Scientist: The target is YigI, a medium/long-chain acyl-CoA thioesterase from Shewanella. The site is a stretch of beta strands and an adjoining loop, and the binder is a helical miniprotein of 85 residues.

Target sequence: MTSPVQAEILNRVAEVFDKQVPFHNLLGMDIKHYDIDGVEVVVNMKPELIGNIHQQILHGGVTATVLDVVGGLTAFSGLVASRDDWSVEELQNRLQTLGTIDLRIDYLRPGRGEIFTGTGTVIRAGNRVSVCRMELHNEQGDHIAFGTGTYMVG

Starting binder: GRYLTWDELMEKIAEHHNFDPYDTEILDFSLRDLKEREKEALRRRHGHHHLGIFASEEDFDNWFIDAVYRHLMGEELYEEYRRHR

Predicted complex (target, then binder):
Amino acid sequence: MTSPVQAEILNRVAEVFDKQVPFHNLLGMDIKHYDIDGVEVVVNMKPELIGNIHQQILHGGVTATVLDVVGGLTAFSGLVASRDDWSVEELQNRLQTLGTIDLRIDYLRPGRGEIFTGTGTVIRAGNRVSVCRMELHNEQGDHIAFGTGTYMVG
Amino acid sequence: GRYLTWDELMEKIAEHHNFDPYDTEILDFSLRDLKEREKEALRRRHGHHHLGIFASEEDFDNWFIDAVYRHLMGEELYEEYRRHR
Repeated sequence: MTSPVQAEILNRVAEVFDKQVPFHNLLGMDIKHYDIDGVEVVVNMKPELIGNIHQQILHGGVTATVLDVVGGLTAFSGLVASRDDWSVEELQNRLQTLGTIDLRIDYLRPGRGEIFTGTGTVIRAGNRVSVCRMELHNEQGDHIAFGTGTYMVG
Repeated sequence: GRYLTWDELMEKIAEHHNFDPYDTEILDFSLRDLKEREKEALRRRHGHHHLGIFASEEDFDNWFIDAVYRHLMGEELYEEYRRHR
């Protein structure tokens, strides 16, 4: 059951993502789903995202960026979900200090495909530190990469 | 000065960010895992007992402590730490 505060802050984060981060717009990253139950970020392939011109595969840096974004969003939604008595002010303060502590990415398959979808799961959660696992799949369901990230959530 | 020990590093980070013991445990595990994975990557690149430009595991470990300090404590505190180390 999502409280009004939970819904409000997550909608604000999604809106900032879509309108106020030029790099995300440059990559064409779209949030298809973001609530206390999960996150889904999508990137469509385009020539500007090709990293290996001979193999015509997704740049590993694009994969890394998508997974890091998914990881941070996952960590924040997990924080939001941890209580139903948050104030918007408390969550805004936590959001201001959201940051990546570390990120490891394992590239499993060449980034072939037309649509890449990133998803995330909270693995371990403290009050201010979370570990998330993130996955990138193409439209065929191929597992392109996964990541493990540690995030500060306030 | 000297390099911080790992325990001293974790204590300073936890105090600065107001992490509780469980947060600190999660971070400790994650950073130790990262450290060992980086050493393994260097060994694969440079040979079983070689860590690239680092003369020893201790040399790498000390560099890693500095890198983590800089990242999590910020540039201003890092400069102060380096001046007195």

Colleague: All structures and binding effects here are computed, and none is measured. Each step is compared with the parent, the best design so far. Residues we mention from 100 upward are the target's, and lower numbers are the binder's.

Scientist: What does Phe19 to Asn do?

Colleague: Phe19 sits in a binder loop, resting against the target's Arg128, Val129 and Met152. The substitution is predicted to impair binding severely. No reliable bound arrangement emerges, probably because a small polar amide cannot cover that largely hydrophobic patch as the ring does.

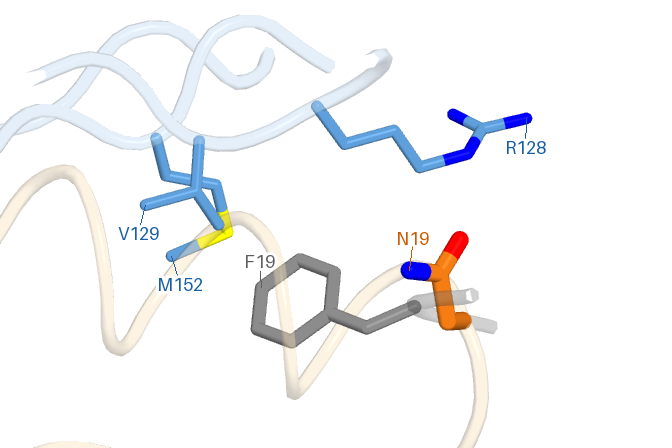
Phe19 to Asn, overlaid on the parent's pose, with the old side chain gray, the new one orange, and target Arg128, Val129 and Met152 blue. The close-ups each come from a single predicted structure, whose polar contacts are dashed; the description keeps to bonds found in a majority of the models.

Scientist: And Asp20 to Lys with Leu31 to Glu?

Colleague: Asp20, in the loop, grazes Asn127, while Leu31 in helix 2 grazes Ile101 and Asp102. Predicted affinity decreases sharply, and the binder's placement becomes uncertain. Glu31 might repel Asp102, but either substitution could be responsible.

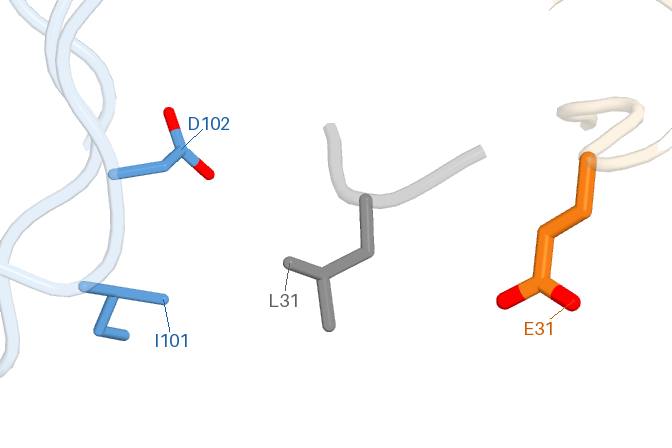
Leu31 to Glu, overlaid on the parent's pose, near target Ile101 and Asp102.

Scientist: What about Arg37 to Val?

Colleague: Arg37, in helix 2, lies against the target's Arg104 despite their shared positive charge. The modelled interaction gets much weaker, with no dependable pose. The long side chain's contact may be worth more than the repulsion costs, and valine is also a poor helix former.

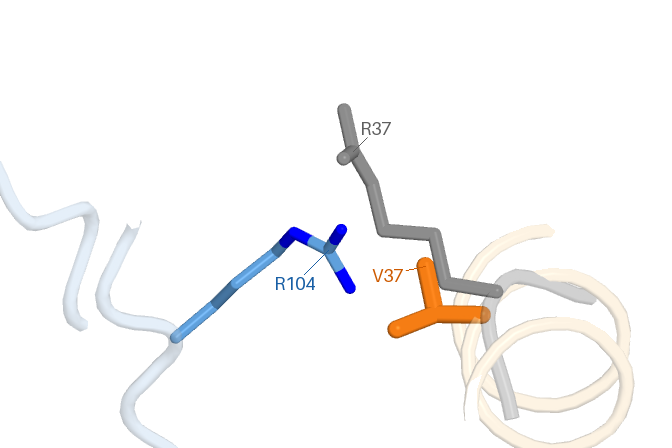
Arg37 to Val, overlaid on the parent's pose, beside target Arg104.

Scientist: How does His71 to Gln fare?

Colleague: His71, in helix 3, hydrogen bonds to the backbone of Thr100 and Ile101 and leans on Ile101. This step is predicted to improve binding, so it becomes the parent. Gln71 only brushes those residues and Leu72 loses its packing against Ile101, but Arg37 gains a salt bridge to Asp102. The benefit may therefore be indirect.

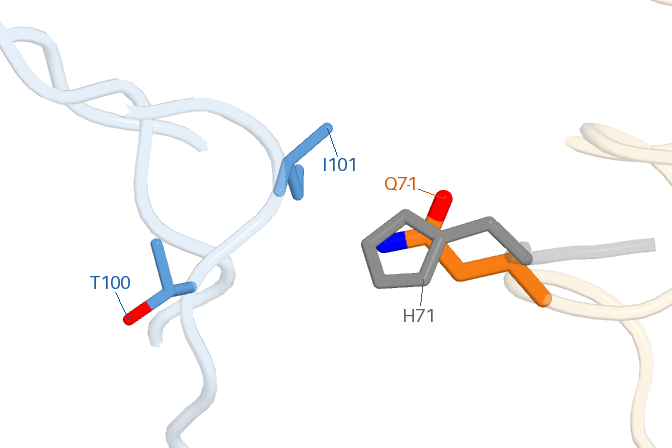
His71 to Gln beside target Thr100 and Ile101.

Scientist: From there, Leu34 to Lys with Gln71 to Arg?

Colleague: Leu34, in helix 2, puts a nonpolar side chain against Asp102, and Gln71 has only those light contacts. Predicted affinity increases greatly, and both substitutions carry forward. Lys34 keeps the packing and adds a salt bridge to Asp102, while Arg71 hydrogen bonds to the Thr100 backbone. Giving that acid another positive partner plausibly helps, though the two contributions cannot be separated.

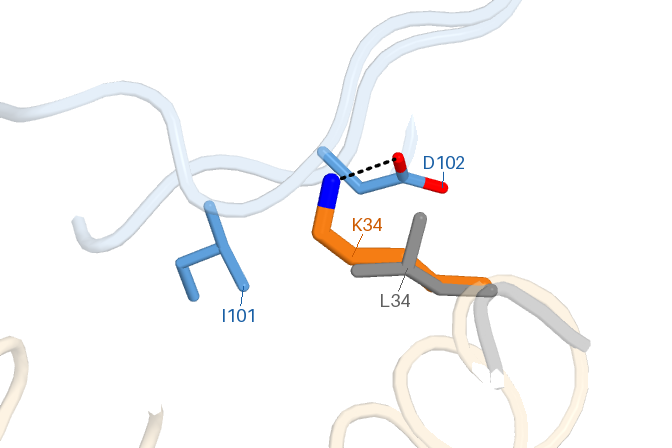
Leu34 to Lys beside target Ile101 and Asp102.

Scientist: What happens with Arg37 to Ala?

Colleague: Arg37 now pairs with Asp102 as well as lying against Arg104. The modelled interaction gets weaker, so the parent stays. Ala37 hardly reaches Arg104 and cannot form the salt bridge. Those losses seem to outweigh new contacts from Asn18 to Arg128 and from Asp23 to Val129.

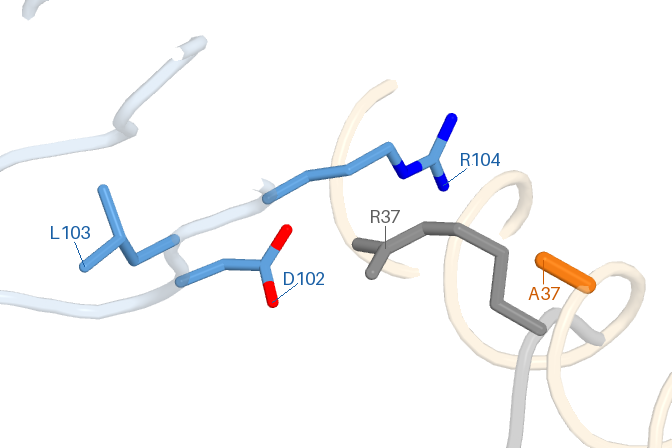
Arg37 to Ala with target Asp102, Leu103 and Arg104.

Scientist: And Glu11 to Arg with Asn18 to Asp?

Colleague: Glu11, in helix 1, has no lasting target contact, and Asn18 in the loop just reaches Arg128. Predicted affinity is about the same, and neither is kept. Arg11 stays off the target, while Asp18 forms a salt bridge with Arg128. Such a pair may only repay the cost of drawing its charges away from water.

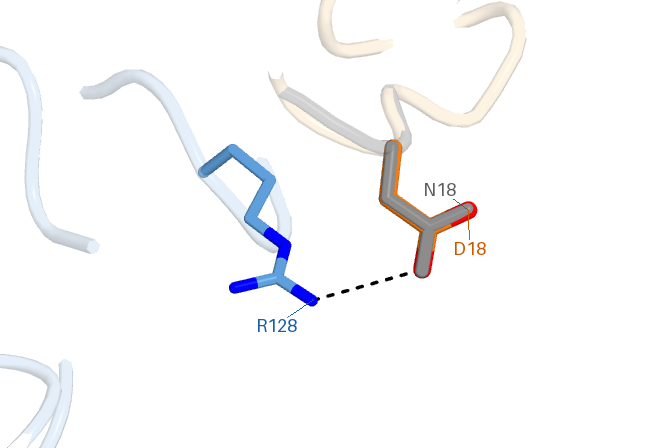
Asn18 to Asp beside target Arg128.

Scientist: What of Glu25 to Asp with Leu31 to Gln?

Colleague: Both are in helix 2, where Glu25 forms a salt bridge with Arg124 and Leu31 skims Ile101. The pair is predicted to impair binding greatly, leaving no trustworthy pose. The shorter acid may fall short of Arg124, or Leu31 may support the binder's own fold.

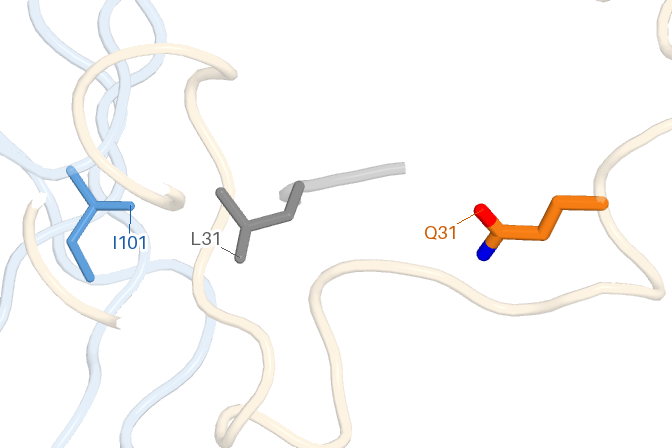
Leu31 to Gln, overlaid on the parent's pose, near target Ile101.

Scientist: Suppose we take Asp23 to Glu and Lys34 to Glu?

Colleague: Asp23, in helix 2, nestles against the target loop and hydrogen bonds to the backbone of Asn127, Arg128 and Val129. Lys34 pairs with Asp102. Predicted affinity decreases steeply, and the binder has no clear placement. An extra methylene could spoil the fit to the loop, and Glu34 would face a like charge.

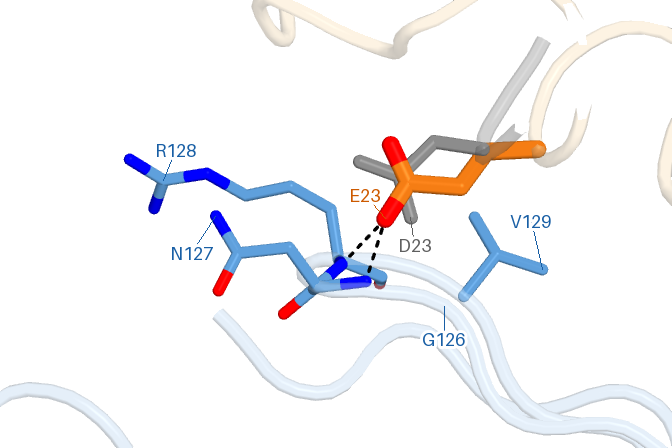
Asp23 to Glu with target Gly126, Asn127, Arg128 and Val129.

Scientist: What does Asn18 to Thr give?

Colleague: Asn18 has only a glancing contact with Arg128. The modelled interaction is essentially unchanged, and the parent stands. Thr18 touches Arg128 just as lightly, which suggests that this position contributes little.

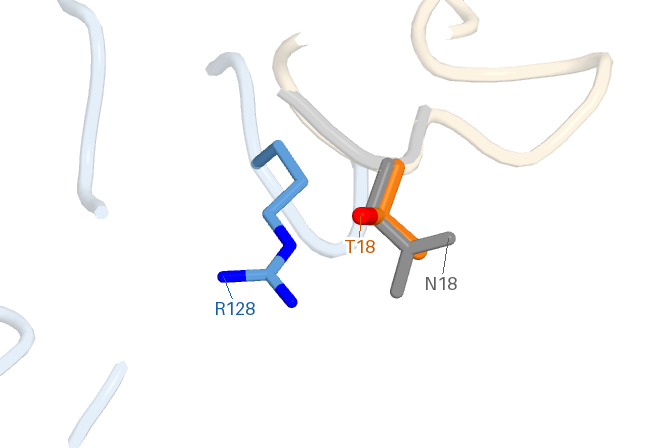
Asn18 to Thr beside target Arg128.

Scientist: How about Phe19 to Asp with Asp23 to Met?

Colleague: Phe19 covers Arg128, Val129 and Met152, while Asp23 holds the target loop's backbone. The modelled interaction gets far weaker. The binder shifts, with Asp19 hydrogen bonding to Asn127 and Met23 lying against Arg124, Gly126 and Val129. His17 and Asn18 gain bonds to Asn127, but His17 leaves Met152, Tyr22 leaves Ala125 and Ile26 leaves Val129. The new bonds apparently cannot replace the original fit.

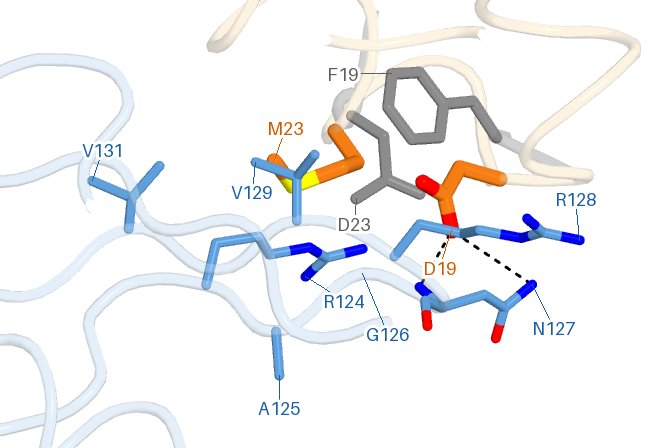
Phe19 to Asp and Asp23 to Met, with the parent overlaid on the new pose, beside target Arg124 through Val129 and Val131.

Scientist: And Leu27 to His?

Colleague: Leu27, in helix 2, sits against Ile101. This substitution is predicted to impair binding heavily, and no convincing complex results. A polar imidazole is probably a poor partner for isoleucine's hydrocarbon side chain.

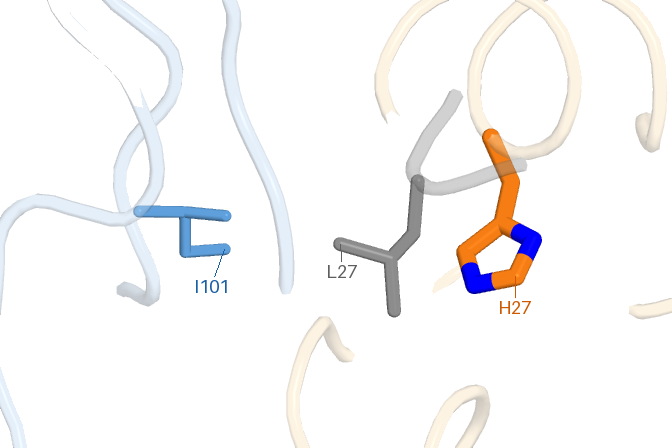
Leu27 to His, overlaid on the parent's pose, beside target Ile101.

Scientist: What comes of Glu79 to Arg?

Colleague: Glu79, in helix 4, makes no persistent contact with the target. Predicted affinity holds roughly level, so the parent is retained. Arg79 makes none either, which likely explains why the charge reversal matters little. A hydrogen bond appears between Tyr22 and Arg124 without evident benefit.

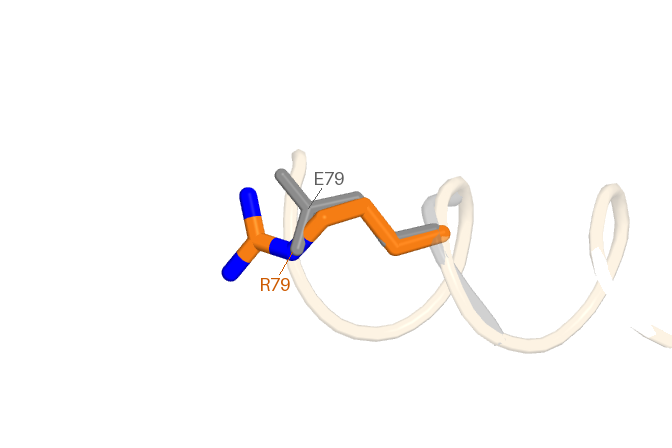
Glu79 to Arg, with no target residue near enough to draw.

Scientist: What about Tyr22 to Glu with Leu72 to Trp?

Colleague: Tyr22, in helix 2, rests on Ala125, and Leu72 in helix 3 just reaches Met152. Predicted affinity decreases markedly. Glu22 pairs with Arg124 and touches Gly126, and Trp72 packs against Ile101 and Met152. However, His17 loses Met152 and Lys34 loses its salt bridge. The bulky indole may disturb its neighbours, though this step does not isolate it.

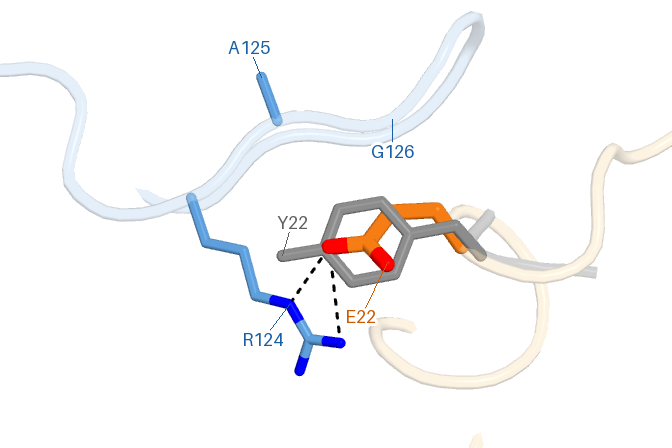
Tyr22 to Glu with target Arg124, Ala125 and Gly126.

Scientist: How does Arg37 to Tyr compare with the parent?

Colleague: It removes the arginine that engages Asp102 and Arg104. The modelled interaction gets much weaker, without a settled pose. Tyrosine cannot make the salt bridge, and since alanine costs less, the rigid ring may also fit badly.

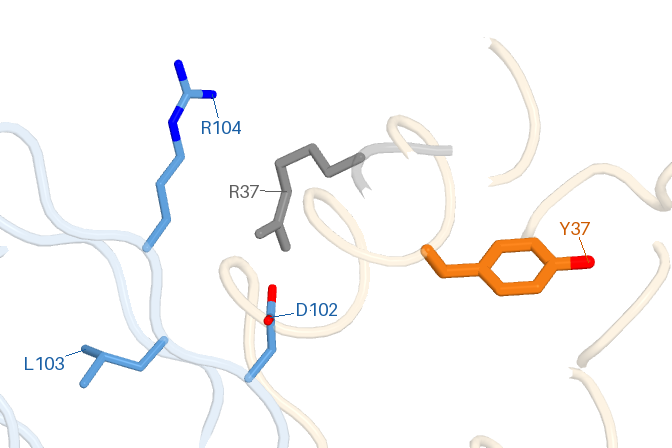
Arg37 to Tyr, overlaid on the parent's pose, with target Asp102, Leu103 and Arg104.

Scientist: And Leu27 to Tyr with Lys34 to Arg?

Colleague: Leu27 contacts Ile101, and Lys34 pairs with Asp102. Together the substitutions are predicted to impair binding severely, and the docking is unresolved. Arginine preserves the charge, and histidine alone is damaging at 27, so I suspect Tyr27, without being able to clear Arg34.

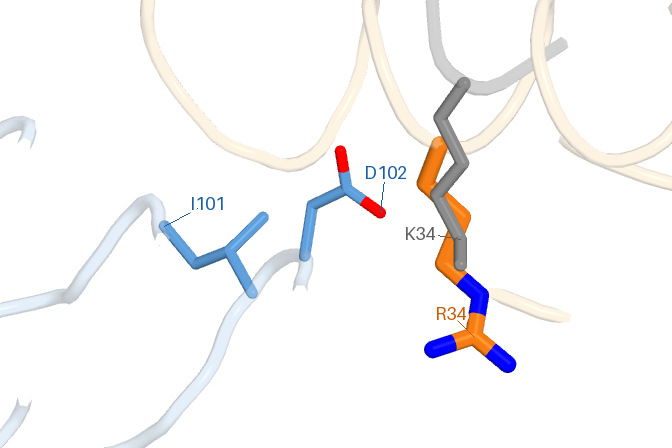
Lys34 to Arg, overlaid on the parent's pose, near target Ile101 and Asp102.

Scientist: What do Tyr22 to Arg and Tyr78 to Phe do?

Colleague: Tyr22 lies on Ala125, while Tyr78 in helix 4 has no regular target contact. Predicted binding hardly changes, and neither is adopted. Arg22 settles against Gly126, Phe78 stays unengaged, Asp23 gains packing with Val129, and Ile26 picks up Ala125. Those contacts may compensate for the missing ring.

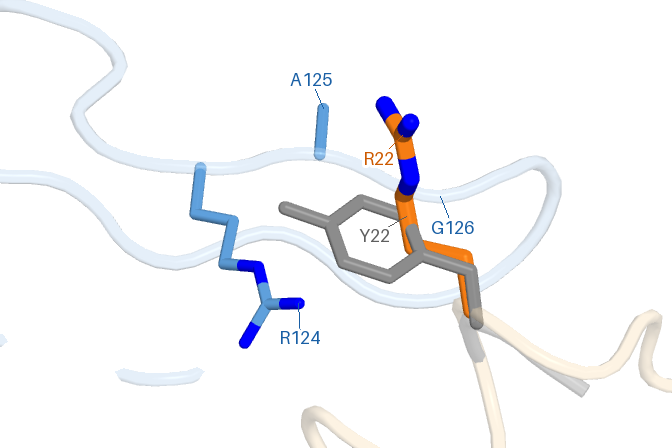
Tyr22 to Arg with target Arg124, Ala125 and Gly126.

Scientist: What about Arg37 to Val together with Leu72 to Tyr?

Colleague: Arg37 contacts Asp102 and Arg104, and Leu72 grazes Met152. Predicted affinity decreases greatly, with no reliable placement. Valine alone is very costly in the starting design, so it could be enough here, and the effect of Tyr72 remains unknown.

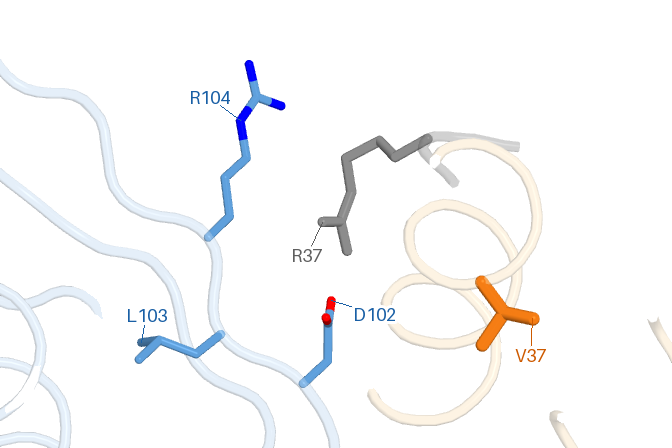
Arg37 to Val, overlaid on the parent's pose, with target Asp102, Leu103 and Arg104.

Scientist: And Phe29 to Asp with Arg71 to Asn?

Colleague: Phe29, in helix 2, brushes Arg124, and Arg71 hydrogen bonds to the Thr100 backbone. The modelled interaction gets stronger, making this the parent. Asp29 forms a salt bridge with Arg124, while Asn71 has no stable contact. Lys34 trades its salt bridge for a hydrogen bond to the Ile101 backbone. A second acid at Arg124, alongside Glu25, is a plausible explanation, but neither substitution is tested alone.

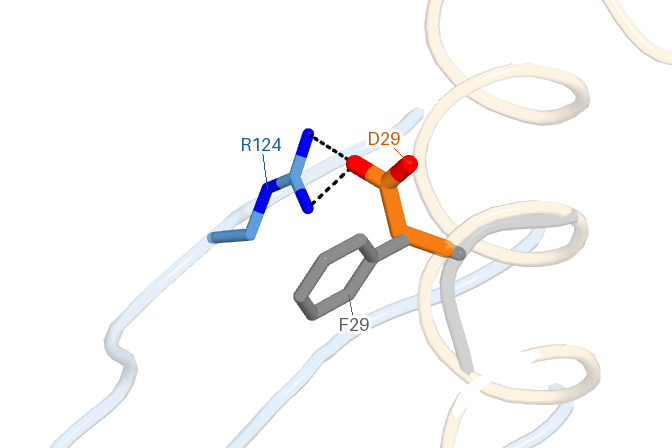
Phe29 to Asp beside target Arg124.

Scientist: Which design is best overall?

Colleague: That one, with predicted affinity far above the start. It carries Phe29 to Asp, Leu34 to Lys and His71 to Asn, and its interface is modelled with confidence.

Final binder: GRYLTWDELMEKIAEHHNFDPYDTEILDDSLRDKKEREKEALRRRHGHHHLGIFASEEDFDNWFIDAVYRNLMGEELYEEYRRHR

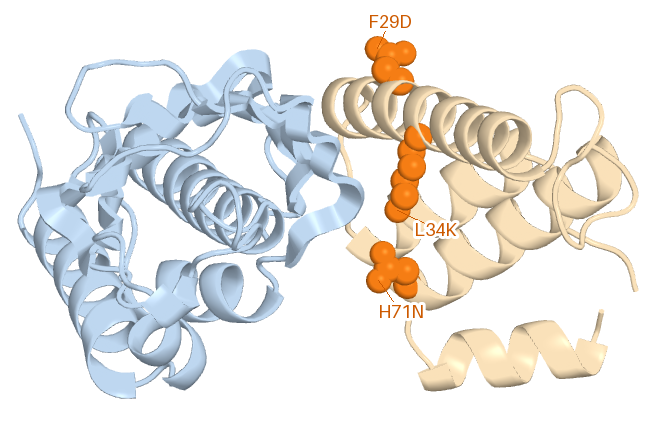
The final complex, with the target pale blue, the binder pale orange and side chains that differ from the start as orange spheres.

Scientist: So what does this target want from a binder?

Colleague: The predictions favor an interface built on helix 2 and the loop before it. It has a hydrophobic ring at 19 over Arg128, Val129 and Met152, and leucine at 27 against Ile101. Aspartate at 23 holds the target loop's backbone, although its replacements come only in pairs. His17 on Met152, Ile26 on Val129 and Ser30 hydrogen bonding to Thr150 add contacts whose value is untested.

Around these, the predictions favor acids at 25 and 29 facing Arg124, lysine at 34 near Ile101 and Asp102, and arginine at 37 reaching Asp102, even with Arg104 close by. Positions 11, 18, 71, 78 and 79 accept the substitutions tried, and 22 accepts arginine.

They argue against small polar residues at 19, rings at 27, and alanine, valine or tyrosine at 37. On paired evidence only, they also discourage polar residues at 31, an acid at 34 and large aromatics at 72. A new contact is best judged by what happens to the rest of the interface, since an added salt bridge here accompanies stronger, unchanged and much weaker predicted binding.